Target: O-methyltransferase domain-containing protein from Terrabacter sp. Soil811

Target sequence: MAALTSRVATAVASSYDFTGLTSVVDVGGGLGALLEAVLAGHEHLDGTVFDLPQALPAGPPSTASESVASRWSVAAGSFFDAVPPADAYLLKKVLHDWSDTKCVEILRTCRRSLAPGGVVLVVELVLDRPGHELESALSDLNMLVLPGGRERTAAEFDALFVAAGFEPARLVETDADVVILEARTDR

Starting minibinder sequence: SSYPLRKFSQLKERIREYIKALPQFKEKFEQLLEGIQIADRLYKEYGEGISADEFLSLVEAEMKKEGLPDDVIAQVMFLVSAIMNQ

The predicted pose of the binder on its target:
Amino acid sequence: MAALTSRVATAVASSYDFTGLTSVVDVGGGLGALLEAVLAGHEHLDGTVFDLPQALPAGPPSTASESVASRWSVAAGSFFDAVPPADAYLLKKVLHDWSDTKCVEILRTCRRSLAPGGVVLVVELVLDRPGHELESALSDLNMLVLPGGRERTAAEFDALFVAAGFEPARLVETDADVVILEARTDR
Amino acid sequence: SSYPLRKFSQLKERIREYIKALPQFKEKFEQLLEGIQIADRLYKEYGEGISADEFLSLVEAEMKKEGLPDDVIAQVMFLVSAIMNQ
């Protein structure tokens, strides 16, 4: 049975302009659905799913074309230690699992390995996004009863980026319940 | 107070804030509030004397009896289950 591409993965792949980037690492990417969608939509990219060893797939998704599969890699590790060098890092629903301190650590790890002129793309629900208030409120209630995480406003994300040595993010809208927060360094 | 009662109190307070902040969704949040109030009351009456599964069944049955919509019931049951499985 072919796996369906998630709505978030499709929205990210179609909403962001990857022109000028060559390598992408999907940090905490799990089974790699987001990376599959990004590589399918952008044939100039090579990509790596980065996660803990037990979370990584054996190979590209069975739904992946030969073009996607040929540009797909996996790498094992902890995003608190080091990430592979890349032009771009995708962090889809990673930061909402962590405290501010841990988020800054993750972002600093990315910053250390990010290529000059590269970007970090944080894909998250943003609490104060107009037109998504009910979805955001329900997520906030869920996070109140779940351990360790929280949803954040745009200003709260920008505080994390600045603390980690990035400029405040540029918000890129998507057709899904998430946005893309594009963060760059001043180099 | 016990962990479930603290979380029910926190949820009720946050939902009341949303009723004020998002008046276009007031009915949805009032229904969610009613569901959490049911869980809170039933926990005070029975919660330490029965299993989590039995408690969850009581909460769901009472919400159905009160006529809460299915989507509200599902959301409340997710929240209450998360609390009870800590």

All structures and binding changes here are predictions from a computer model, not measurements.

## Step 1: Position 75

What does Q75I, in the binder's helix 4, do?

Prediction: Binding is stronger, and the mutation is kept. Gln75 lies against target Leu138 and hydrogen-bonds to target Asn142. Ile75 gives up the bond but keeps the leucine contact, which probably suits a nonpolar side chain better. Binder Gln10 also gains contact with target Leu144.

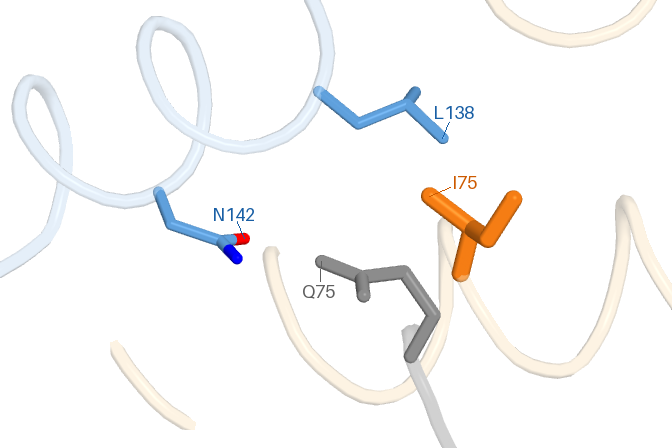
Q75I near target Leu138 and Asn142, with the old side chain gray, the new one orange and target residues blue. In every panel, a dashed line is a polar contact in that particular model; a bond that most other predictions lack is treated as absent in the text.

## Step 2: Position 22

How does L22I, in the loop after the binder's helix 1, fare?

Prediction: It weakens binding, so Leu22 stays. Both side chains touch target Glu133, and neighboring binder residues even gain contacts, so the contacts do not explain the loss.

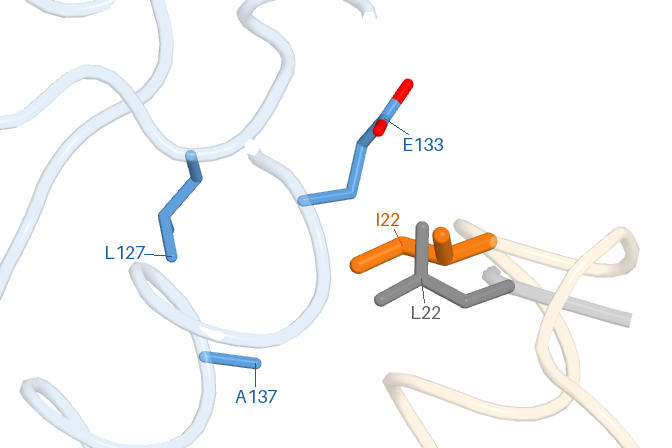
L22I with target Leu127, Glu133 and Ala137.

## Step 3: Position 22

What about an aromatic ring there, L22F?

Prediction: The mutation is harmless but no improvement, and is not kept. Phe22 rests against target Glu133 as leucine does, so the site appears to have room for a ring.

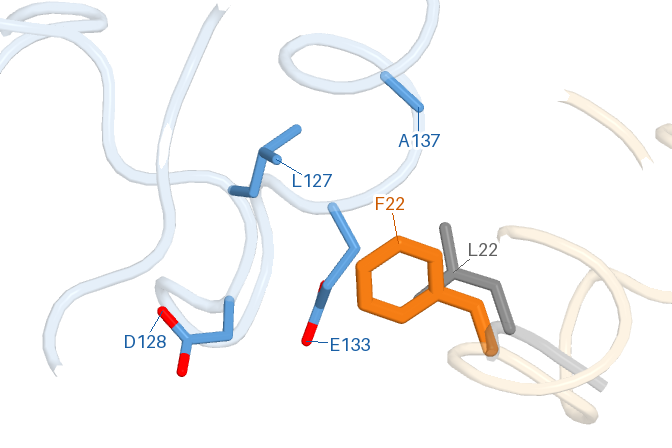
L22F with target Leu127, Asp128, Glu133 and Ala137.

## Step 4: Position 14

What happens with R14L, in the binder's helix 1?

Prediction: The variant is a poorer binder and is dropped. Arg14 forms a salt bridge with target Asp140 and lies along target Leu141 and Leu144. Leu14 touches the same residues but cannot pair with the aspartate's charge, which likely accounts for the loss.

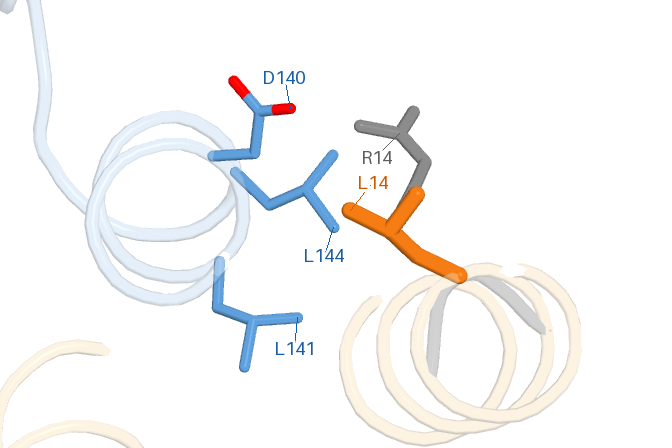
R14L with target Asp140, Leu141 and Leu144, the old binder laid onto the new pose.

## Step 5: Position 22

How does a small polar residue, L22N, compare?

Prediction: Binding is weaker, and Leu22 remains. Asn22 only grazes target Glu133, which leucine sits against. Lost contact may matter here, though isoleucine keeps that contact and also fares worse.

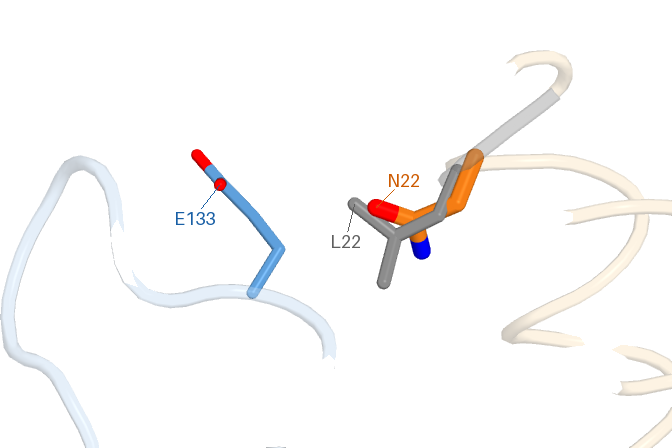
L22N with target Glu133, the old binder laid onto the new pose.

## Step 6: Position 18

What is the effect of Y18W, in the binder's helix 1?

Prediction: It is harmful and is set aside. Like Tyr18, Trp18 contacts target Ala137 and Asp140 and hydrogen-bonds to the aspartate. It also reaches target Leu127. The contacts give no clear reason for the loss, though the larger ring may fit awkwardly.

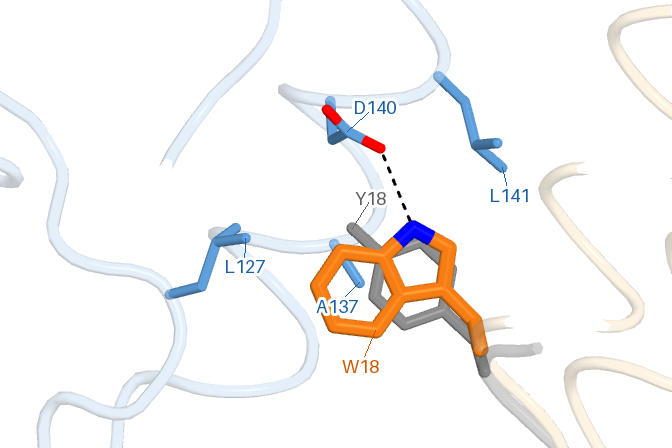
Y18W with target Leu127, Ala137, Asp140 and Leu141.

## Step 7: Positions 25, 46 and 79

What does F25H/Y46L/L79Q do, spanning the binder's loop and helices 2 and 4?

Prediction: Together they weaken binding, and none is kept. His25 retains phenylalanine's contact with target Leu134, and position 46 makes no lasting target contact either way. Gln79 hydrogen-bonds to target Asn142 and still touches Val145, but loses leucine's contact with Leu141. A polar group in this hydrophobic patch is a plausible cause, although it is not tested alone.

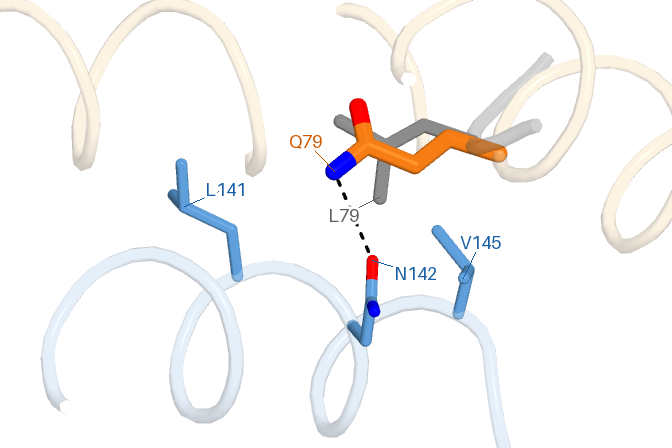
L79Q with target Leu141, Asn142 and Val145.

## Step 8: Position 10

How does Q10M, in the binder's helix 1, affect binding?

Prediction: Binding is about the same, so Gln10 stays. Both flexible side chains lie against target Leu144, and the more hydrophobic one brings no evident advantage.

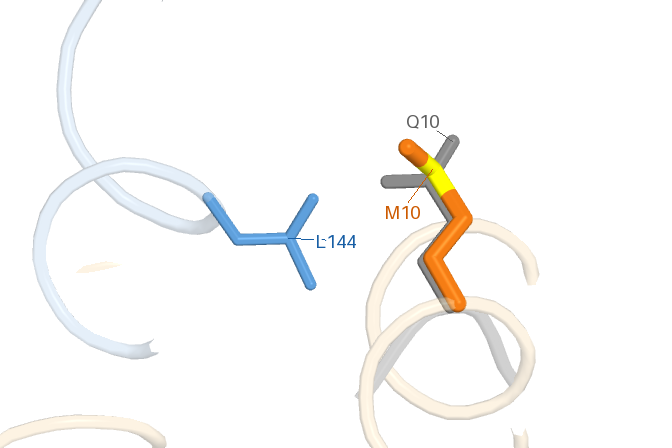
Q10M with target Leu144.

## Step 9: Positions 7, 14 and 18

What follows from K7W/R14I/Y18K, all in the binder's helix 1?

Prediction: This is a far poorer binder and is discarded. The model cannot place it reliably, so its contacts are unknown. The mutations replace Lys7, which hydrogen-bonds to the backbone of target Leu144, and both Arg14 and Tyr18, the partners of target Asp140. Losing these together may unseat the helix.

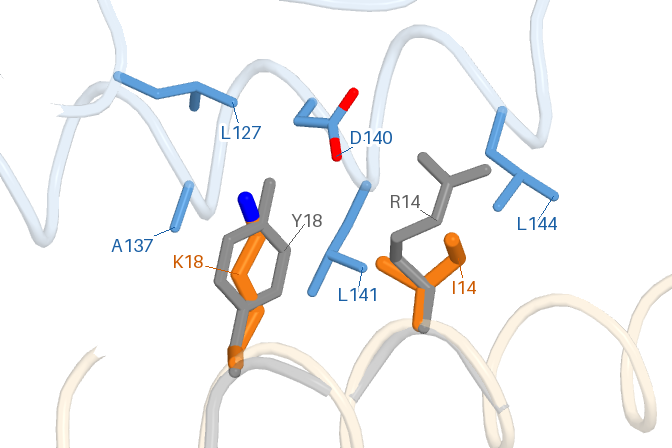
Y18K and R14I with target Leu127, Ala137, Asp140, Leu141 and Leu144, the variant laid onto the earlier design's pose.

## Step 10: Position 79

What does L79F, in the binder's helix 4, change?

Prediction: It is harmless, with no real gain, and Leu79 stays. Phe79 meets target Leu141, Asn142 and Val145 just as leucine does, suggesting that either hydrophobic shape serves.

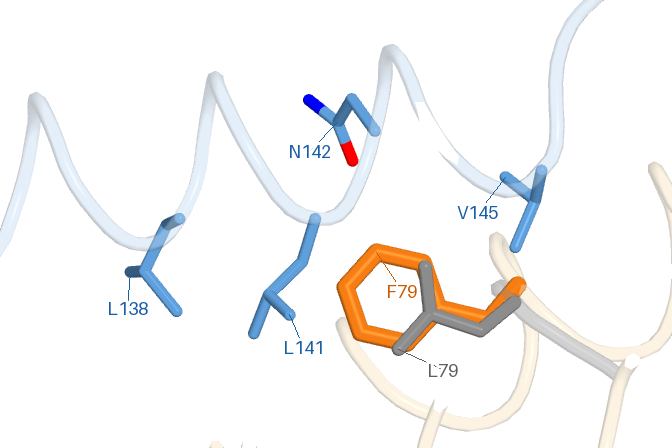
L79F with target Leu138, Leu141, Asn142 and Val145.

## Step 11: Position 18

What happens when Y18F removes the tyrosine's hydroxyl?

Prediction: Binding is stronger, and this becomes the best design so far. Phe18 loses the hydrogen bond to target Asp140 but still touches it and Ala137, and adds target Leu127 and Leu141. A compact, nonpolar ring seems to suit this site better than tyrosine or tryptophan. The gain comes even though binder Arg14 now sits near the like-charged target Arg150.

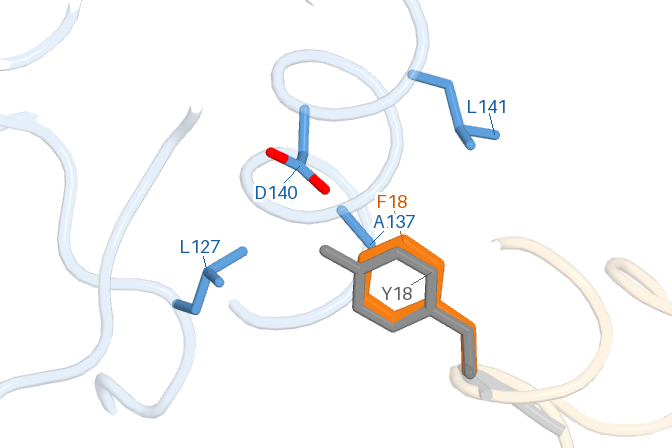
Y18F with target Leu127, Ala137, Asp140 and Leu141.

## Step 12: Positions 18, 25 and 32

How does F18W/F25M/L32E fare, across the binder's helix 1, loop and helix 2?

Prediction: Binding is much weaker, and the set is dropped. Trp18 restores the hydrogen bond to target Asp140 but loses Leu127. Met25 touches target Glu133 as well as Leu134, while position 32 goes from brushing target Leu138 to brushing Leu141. Binder Phe29 and Ile75 lose their contacts with target Leu134 and Leu138, respectively. Tryptophan may contribute, given step 6, but no single cause is isolated.

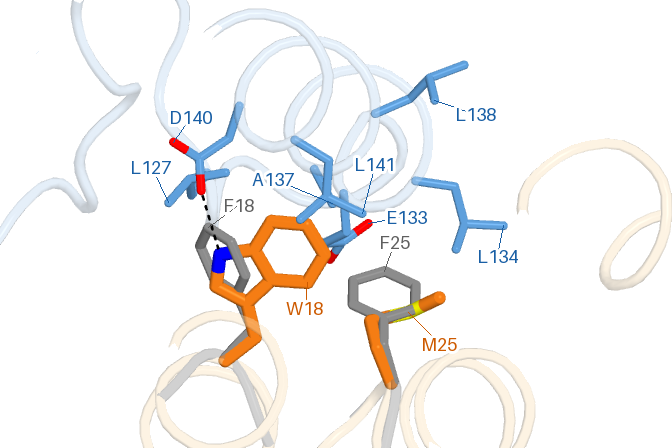
F18W and F25M with target Glu133, Leu134, Ala137, Asp140 and nearby leucines, the old binder laid onto the new pose.

## Step 13: Position 78

What does a smaller side chain in the binder's helix 4, F78V, do?

Prediction: Binding is essentially unchanged, and Phe78 is retained. Val78 scarcely reaches target Asn142, which the ring lies against, but binder Leu79 picks up that contact. The ring appears dispensable.

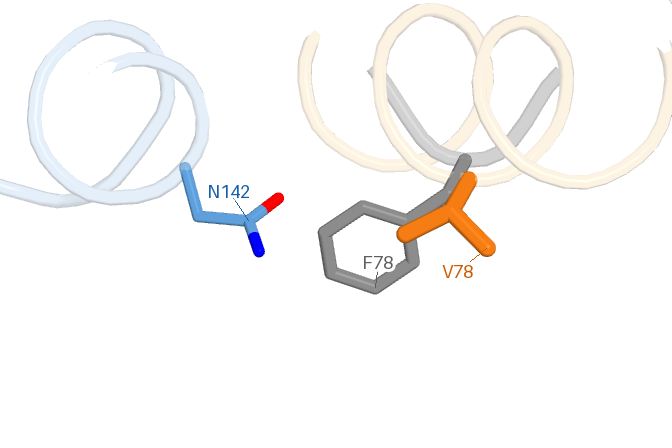
F78V with target Asn142.

## Step 14: Positions 14, 22 and 79

What is the combined effect of R14E/L22I/L79F?

Prediction: It is very harmful, and none of it carries forward. Glu14 replaces the salt bridge with a negative charge beside target Asp140. Ile22 still touches target Glu133, and Phe79 adds target Asn142 to its contacts, while binder Phe18 loses target Leu127. Charge repulsion is a likely contributor, but L22I is also predicted to weaken binding alone in step 2.

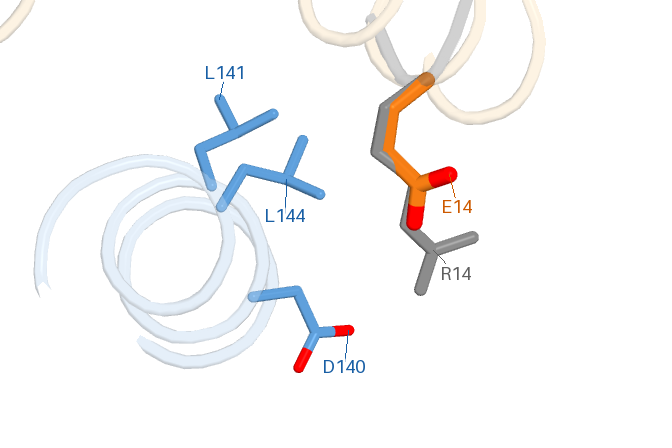
R14E with target Asp140, Leu141 and Leu144, the old binder laid onto the new pose.

## Step 15: Position 11

How does L11W, in the binder's helix 1, turn out?

Prediction: The variant is a poorer binder, so Leu11 stays. Leucine nestles among target Leu141, Leu144 and Val145. Trp11 adds a hydrogen bond to the backbone of Leu141 but loses Val145, as do binder Leu79 and Ala82. The bulky ring probably disturbs the fit of helix 4.

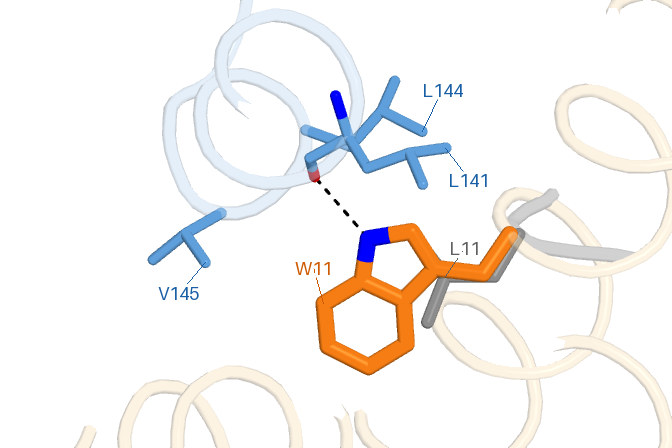
L11W with target Leu141, Leu144 and Val145.

## Step 16: Positions 22, 25 and 32

What does L22F/F25H/L32K do, in the binder's loop and helix 2?

Prediction: The combination strengthens binding and is kept. Phe22 extends beyond target Glu133 to Leu127 and Asp128. His25 keeps the contact with target Leu134 and adds a hydrogen bond to Glu133. Lys32 only skims target Leu134, much as Leu32 skims Leu138. The new loop contacts plausibly help, but credit cannot be divided: L22F alone is neutral in step 3, and F25H is never tested alone.

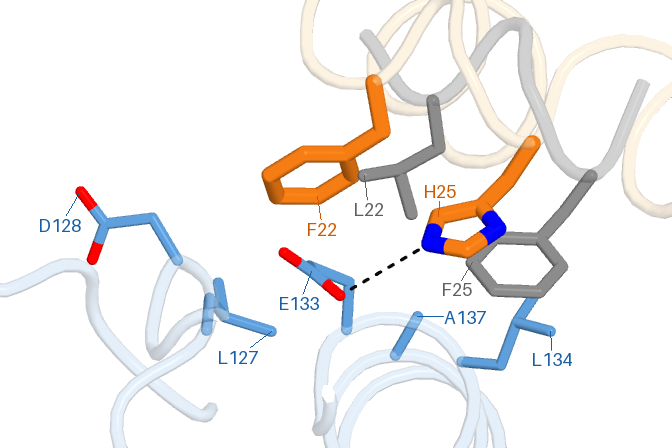
L22F and F25H with target Leu127, Asp128, Glu133, Leu134 and Ala137.

## The best design

The best design overall carries Y18F/L22F/F25H/L32K/Q75I. Its predicted binding is much stronger than that of the starting design, and its interface is modelled with confidence.

Final sequence: SSYPLRKFSQLKERIREFIKAFPQHKEKFEQKLEGIQIADRLYKEYGEGISADEFLSLVEAEMKKEGLPDDVIAIVMFLVSAIMNQ

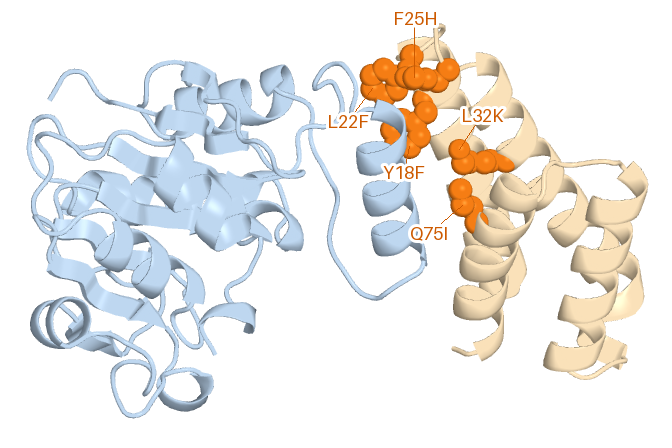
The whole final complex, with the target pale blue, the binder pale orange and side chains that differ from the start as orange spheres.

## What this target wants from a binder

The predictions favor well-fitted hydrophobic side chains over the target's helical surface of Leu134, Ala137, Leu138, Leu141, Leu144 and Val145. On the binder, that means leucine at 11, phenylalanine at 18, isoleucine at 75, and leucine or phenylalanine at 79. Binder Ile15, Phe29, Ala82 and Ile83 complete this surface but are never varied.

Among polar contacts, the predictions favor binder Arg14 paired with target Asp140. Binder Lys7 keeps its hydrogen bond to the backbone of target Leu144, though its value is not tested separately. Near target Leu127, Asp128 and Glu133, binder Phe22 and His25 are favored as a set with Lys32. Binder positions 10 and 78 tolerate the substitutions tried.

The predictions argue against tryptophan at binder positions 11 and 18, isoleucine or asparagine at 22, and losing the positive charge at 14. Glutamate at 14 and glutamine at 79 are suspect, on evidence from combined mutations only. A hydrogen bond is not automatically worth keeping: at both 18 and 75, predicted binding is stronger when a nonpolar side chain takes its place.